Q: The target is a Rhodanobacteraceae polyketide cyclase/dehydrase/lipid transport protein: MFVPRSPEQVFDMLDDFSVTPKWLDRCIRFQKHQPGPNEVGDAVRYVYLDGLRLGVMEGIITARCRAEHLSCQYADRKMTVSIAFRMRPRGPGTYLTHNVDILPKGFLARLMAPLIRRTLSAQTTSAMVRLRDCLLHIPLHHS

The starting design is an 88-residue minibinder: MSEREELFKELEERAEEFMKLIDKSDNYEEDFKEIIKEAIREFVEIIKKSSDEERVKIAEELLYFLGFIFRDDKKLAEAAEKFLGEFN

Predicted complex (target, then binder):
């Protein structure tokens, strides 16, 4: 996805977890456990609402390089999700990619994995559109 | 008819009802609907071969994953509860 913002601007929004609920659909809170600059290995807590279901995943920052990439891994008892963002300069803007990988756990994991991957793919597209809108600063000032 | 055979017949009937609701939804592509209906049929066969303790755990797992899959379709999320809720 092309974003008419610099790789640094894109990264700095992704790296600001207080902003995450504005672009990540269903996100209630995304909080680092410790104050200060984000570092690889920092623990995060993801609280979300799917319809009426409240969920919590615990995660860590797995890779971080300003203006280049940011990666996290999250888990609960039934699922591990790995998320990666990559930024590449493209003219005055950024080509942003968002990769999601999922490992369902438990007895039905093999059966359900293709369905879970399809579901995450659709949500990845929606989240990317909302992220672009946040970077453009349009929906919150004009609605 | 044994108590187990009555349980499995009821499960099959509930699975058919749930799969009909999946077919009626406009929120998913047809190939996605076919994949999930096949998974539901495989789940029913797994339950038939499982112990009573295993059935409860497996049904809980399926309900978790169906809640995730159908999180944008409240009607189907509620139907998943009806499909599996009496296993608890």
């Amino acid at each position: 996805m092309f974003v008419p913002r610099s790789p640094e601007q894109v990264f700095d929004m992704l790296d600001d977890f207080s902003v995450t609920p504005k672009w990540l659909d269903r996100c209630i809170r995304f909080q680092k456990h410790q104050p200060g600059p984000n570092e690889v290995g920092d623990a995060v807590r993801y609280v979300y609402l799917d319809g009426l279901r409240l969920g919590v995943m615990e995660g860590i920052i797995t890779a971080r390089c300003r203006a280049e990439h940011l990666s996290c891994q999250y888990a609960d008892r039934k699922m591990t999700v790995s998320i990666a963002f990559r930024m590449r300069p493209r003219g005055p803007g950024t080509y942003l990619t968002h990769n999601v990988d999922i490992l369902p756990k438990g007895f039905l994991a093999r059966l359900m994995a293709p369905l879970i991957r399809r579901t995450l793919s659709a949500q990845t597209t929606s989240a990317m559109v909302r992220l672009r809108d946040c970077l453009l600063h349009i929906p919150l000032h004009h609605s | 008819m044994s108590e187990r055979e009555e349980l499995f017949k009821e499960l099959e009937e509930r699975a058919e009802e749930f799969m009909k609701l999946i077919d009626k939804s406009d929120n998913y592509e047809e190939d996605f609907k076919e994949i999930i209906k096949e998974a539901i049929r495989e789940f029913v066969e797994i339950i038939k071969k499982s112990s009573d303790e295993e059935r409860v755990k497996i049904a809980e797992e399926l309900l978790y994953f169906l809640g995730f899959i159908f999180r944008d379709d409240k009607k189907l999320a509620e139907a998943a509860e009806k499909f599996l809720g009496e296993f608890n």

What is the site like?

A: The target offers a hydrophobic stretch, including Phe107, Leu108, Leu111, Met112, Leu115 and Ile116, along with charged residues such as Arg26, Asp50, Arg53, Lys78 and Arg118. Binder helices 2 and 3 lie against it. All structures and binding effects here are computed, not measured.

Q: Are the binder substitutions Ile35→Phe, Ile58→His and Asp72→Glu together predicted to strengthen or weaken binding?

A: To weaken it greatly. Originally, Ile35 rests on target Leu115, Ile58 covers target Phe107 and Leu108, and Asp72 pairs with target Arg26. The mutant cannot be placed reliably, so disrupted hydrophobic packing is only a guess.

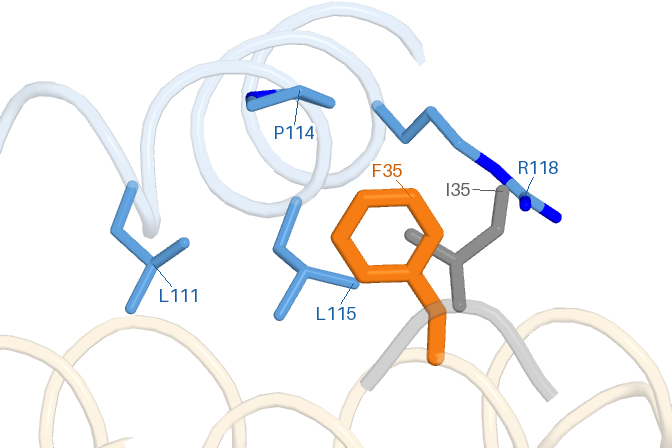
Ile35→Phe is shown near target Leu115 and Arg118, with the old side chain gray, the new orange and target residues blue. These views use one predicted model apiece and draw its polar contacts as dashes; the text follows the consensus of the predictions, so the two can differ.

Q: Does Asp72→Gln compromise binding?

A: No, predicted binding improves, making this the parent sequence. This loop position gives up its salt bridge to target Arg26, but binder Arg71 no longer crowds that like charge, and binder Glu81 pairs with target Arg53. The benefit may therefore be indirect.

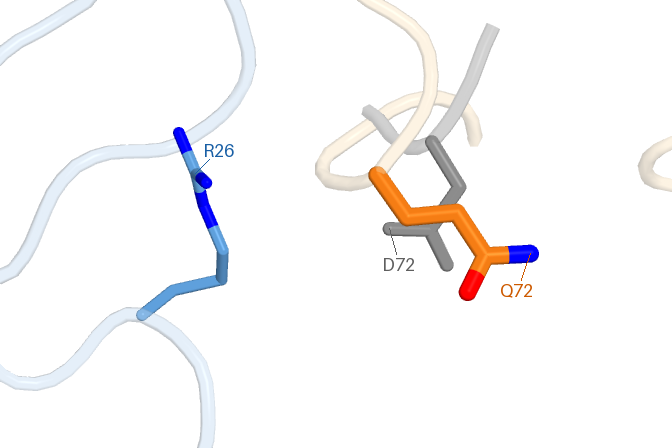
Asp72→Gln is shown beside target Arg26.

Q: Is the Phe65→His mutant predicted to bind more strongly?

A: No, it appears comparable and is not kept. On helix 3, histidine retains target Met112 and Ile116 while releasing Met79, Pro104 and Leu108, suggesting that phenylalanine's wider reach is dispensable.

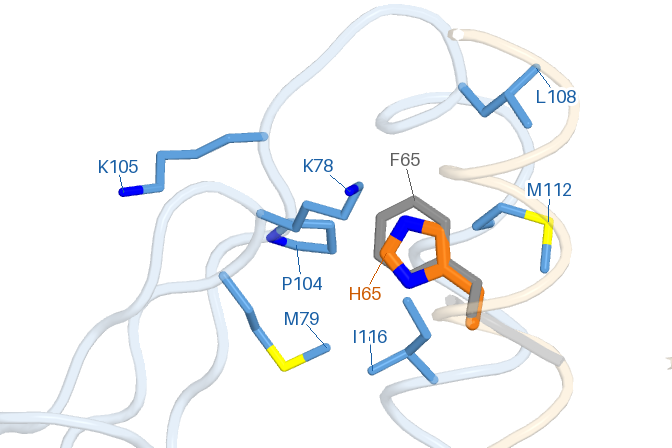
Phe65→His is shown with target Met79, Met112 and Ile116.

Q: After Phe32→Ile, Ile36→Tyr and Phe70→Asp, does binding go down?

A: Yes, predicted binding falls sharply. In the parent sequence, helix 2 residues Phe32 and Ile36 meet target Leu115, while Phe70 grazes target Gly51. Reshaping that packing may hurt, but no dependable pose shows how.

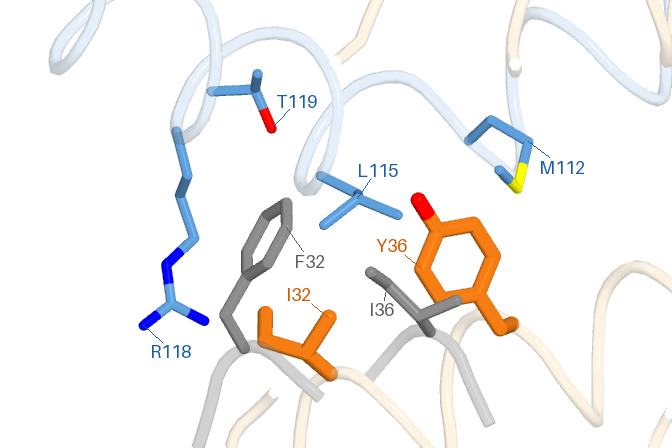
Phe32→Ile and Ile36→Tyr appear near target Leu115 and Arg118.

Q: Should Glu29→Asn, Ala39→Val and Phe68→Met strengthen or weaken binding?

A: They are predicted to weaken it severely. They remove the loop charge paired with target Arg118, add bulk against target Leu111, and replace a ring lying on target Met79, Ile116 and Thr119. The new contacts are too uncertain to assign blame.

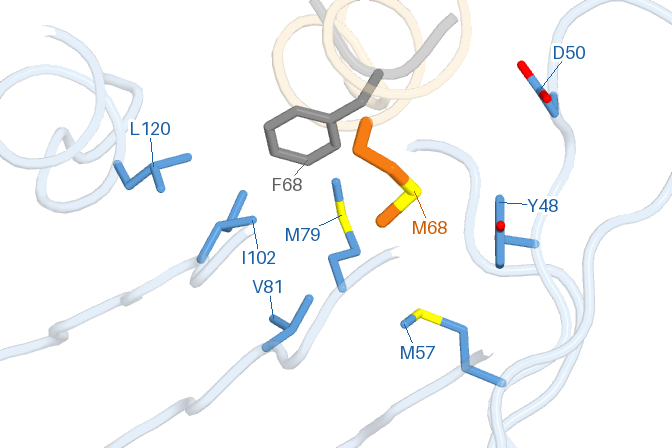
Phe68→Met appears with target Asp50, Met79 and Leu120.

Q: Does Lys57→Glu compromise binding?

A: No, it is predicted to match the parent sequence, which stays. On helix 3, lysine has no stable partner, and glutamate only brushes target Lys78, apparently too lightly to matter.

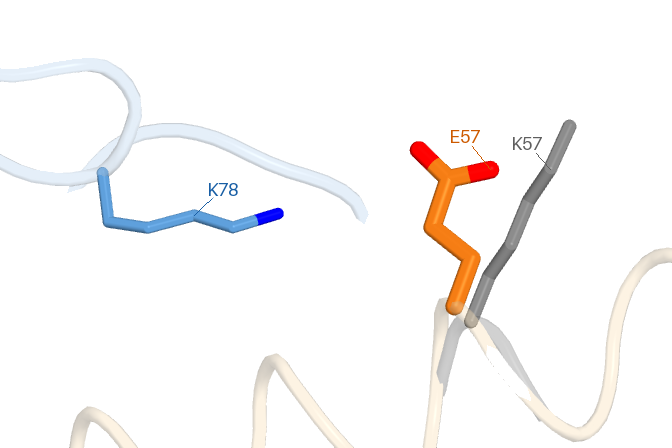
Lys57→Glu appears beside target Lys78.

Q: Do Ile35→Leu, Leu63→Ile and Tyr64→Pro give stronger binding?

A: No, predicted binding is far weaker. Tyr64's hydrogen bond to target Asp76 and packing on target Met79 disappear, and proline may distort helix 3. Positions 35 and 63 also loosen from target Leu115 and Arg53, respectively.

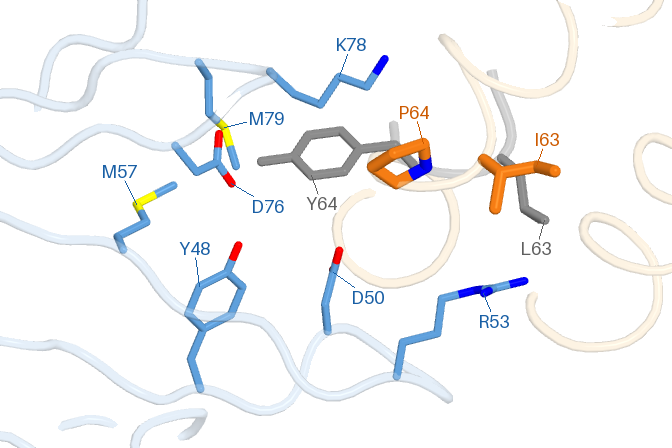
Tyr64→Pro and Leu63→Ile are shown with target Arg53, Asp76 and Lys78.

Q: Does binding drop with Glu29→Ala, Ile36→Glu and Phe70→Tyr?

A: Yes, steeply, in the prediction. Ala29 cannot form the salt bridge to target Arg118, and Glu36 puts a charge against hydrophobic target Leu115, probably at a cost. Helix 2 also loses packing on target Leu111, while position 70 still just skims target Gly51.

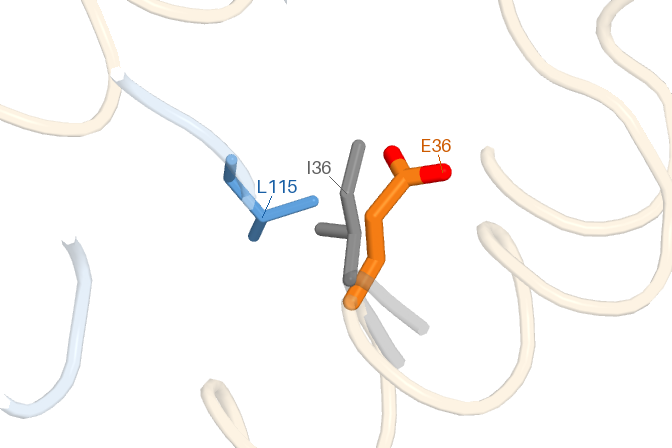
Ile36→Glu is shown beside target Leu115.

Q: Would Ile58→Met, Phe65→Tyr and Glu81→Tyr strengthen or weaken binding?

A: Neither; predicted binding is similar, so the parent sequence stands. Met58 still covers target Phe107 and Leu108. Tyr65 adds a hydrogen bond to the target's Lys78 backbone, perhaps offsetting helix 4's lost salt bridge from Glu81 to target Arg53.

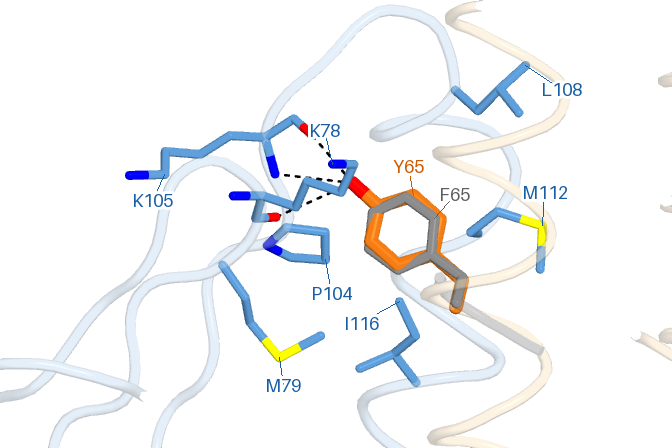
Phe65→Tyr appears with target Lys78, Met79 and Met112.

Q: Do Ile35→Glu, Lys57→Glu and Phe65→His compromise binding?

A: No, they bring a predicted improvement, and all carry forward. Glu57 now lies against target Phe107, His65 keeps target Met112 and Ile116, and Glu35 trades packing on target Leu115 for light contact with it and Arg118. The substitutions at 57 and 65 are each neutral alone, so the gain may reflect an acid near that arginine, or the combination.

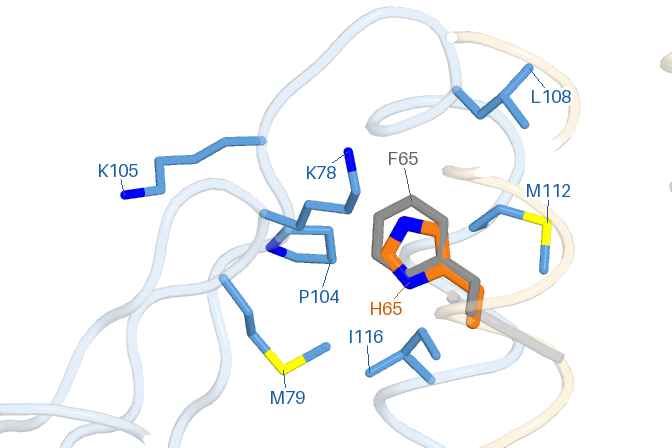
Phe65→His appears near target Leu108, Met112 and Ile116.

Q: Is a mutant with Leu62→Met, Gly67→Ser and Gln72→Asp expected to bind more strongly?

A: Yes, it is predicted to, and it becomes the parent sequence. Met62 preserves packing on target Leu108 and Met112. Ser67 meets target Arg53, whereas glycine only grazes target Asp50 and Gly51, and serine may also steady helix 3. Asp72 returns, now near the like charge of target Asp25, so the other substitutions may be compensating for it.

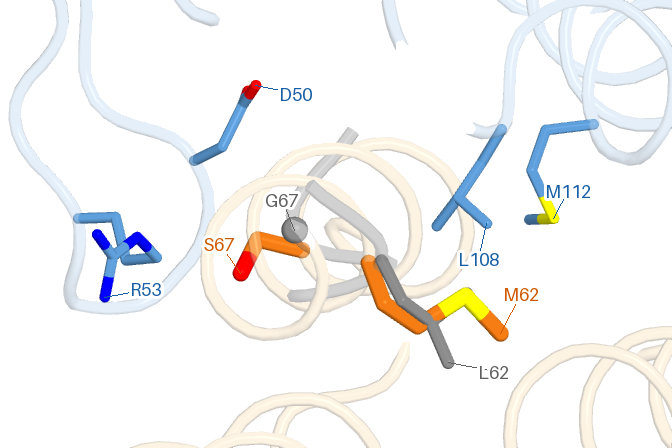
Leu62→Met and Gly67→Ser are shown with target Asp50, Arg53, Leu108 and Met112.

Q: After Ile36→Val, does binding go down?

A: No, predicted binding stays level, and isoleucine is retained. The smaller valine still reaches target Leu115, which apparently suffices.

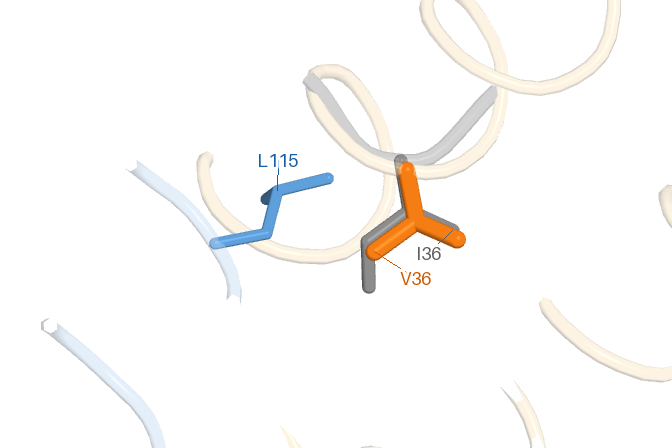
Ile36→Val appears beside target Leu115.

Q: Are Glu29→Lys, Ile58→Asp and Glu60→Phe predicted to strengthen or weaken binding?

A: To weaken it greatly, with no trustworthy pose. Lys29 might repel Glu29's partner, target Arg118, and Asp58 would bring charge to target Phe107 and Leu108. Glu60 has only a glancing contact with target Lys78 to lose.

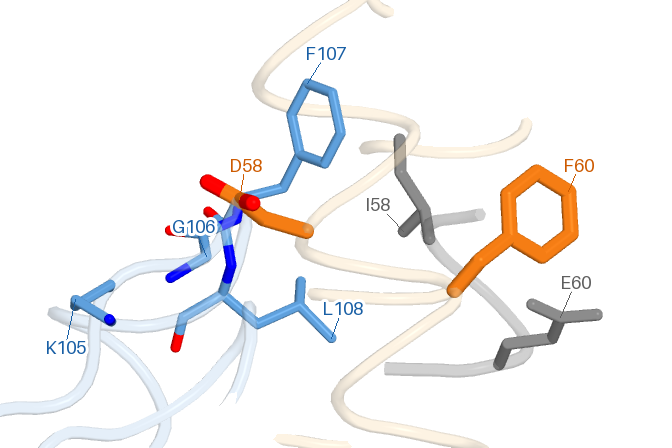
Glu60→Phe and Ile58→Asp are laid onto the earlier pose near target Phe107 and Leu108.

Q: Does Phe68→Tyr compromise binding?

A: No, the prediction matches the parent sequence, which is kept. Tyrosine hydrogen-bonds to target Gln123 and reaches Ile102 but leaves target Arg26 and Leu120, plausibly an even trade.

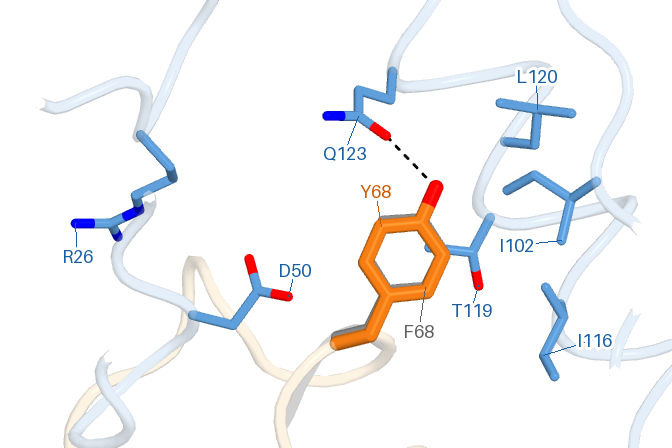
Phe68→Tyr is shown with target Ile102, Leu120 and Gln123.

Q: Do Glu35→Lys, Ile58→Arg and Phe68→Leu make binding stronger?

A: No, it is predicted to be much weaker. Lys35 could repel target Arg118, Arg58 would put charge against target Phe107 and Leu108, and Leu68 replaces a broadly packed ring. Without a credible pose, these reasons remain inferences.

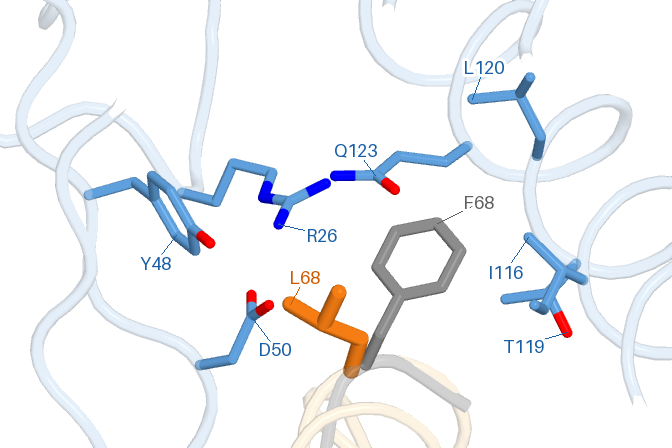
Phe68→Leu is laid onto the earlier pose near target Ile116, Thr119 and Leu120.

Q: Does binding fall with Phe32→Arg, Phe68→Leu and Glu81→Ile?

A: Yes, predicted binding falls. Arg32 hydrogen-bonds to target Thr119 but abandons target Leu115 and sits near positive Arg118. Leu68 loses target Arg26, Asp50 and Gln123, and Ile81 forfeits the salt bridge to target Arg53. Any of these could contribute.

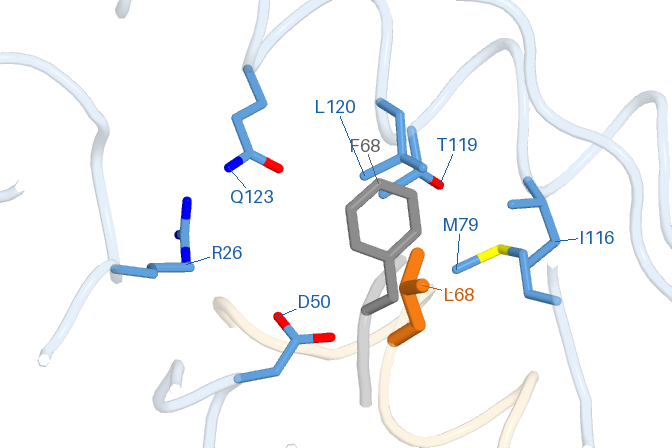
Phe68→Leu appears with target Arg26, Asp50, Ile116 and Gln123.

Q: Should Glu61→Asp, Leu63→Met and Ser67→Arg strengthen or weaken binding?

A: They are predicted to weaken it sharply. On helix 3, Glu61 hydrogen-bonds to the target backbone at Phe107 and Leu108; the shorter aspartate loses the latter bond, though it pairs with target Lys78. Met63 leaves target Arg53, while Arg67 brings a probably unfavorable like charge beside it.

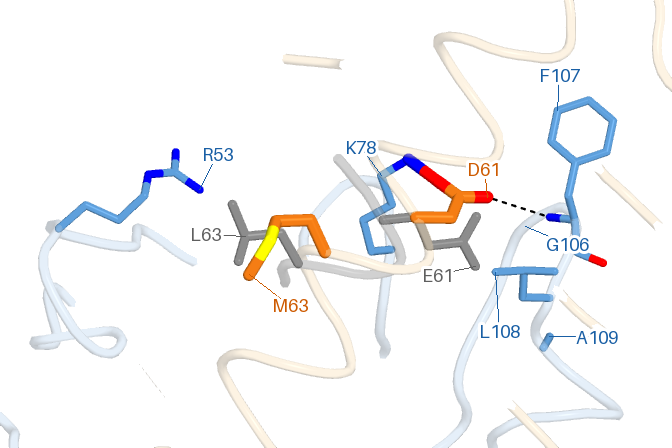
Glu61→Asp and Leu63→Met appear with target Arg53, Lys78, Phe107 and Leu108.

Q: Which design is best overall?

A: The one carrying Ile35→Glu, Lys57→Glu, Leu62→Met, Phe65→His and Gly67→Ser, with a confidently modelled interface and far better predicted binding than the start: MSEREELFKELEERAEEFMKLIDKSDNYEEDFKEEIKEAIREFVEIIKKSSDEERVEIAEEMLYHLSFIFRDDKKLAEAAEKFLGEFN

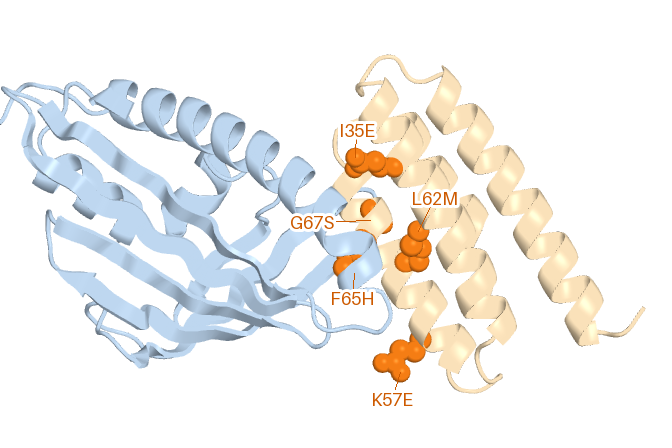
The final complex shows the target pale blue, the binder pale orange and side chains differing from the start as orange spheres.

Q: What does this target want from a binder?

A: The predictions favor hydrophobic side chains at binder positions 32 and 36 against target Leu115, and at 58 and 62 around target Leu108. They favor an aromatic ring at 68, while histidine suffices at 65.

Around that core, they favor Glu61 reaching the target backbone, Tyr64 bonding to target Asp76, acids near target Arg118, and Leu63, Ser67 and Glu81 around target Arg53. In the best design, binder Glu57 and Arg71 also pair with target Arg77 and Asp50, respectively.

They disfavor charge at binder positions 36 and 58, proline within helix 3, and positive residues facing target Arg53 or Arg118, although each warning rests on mutants with several substitutions.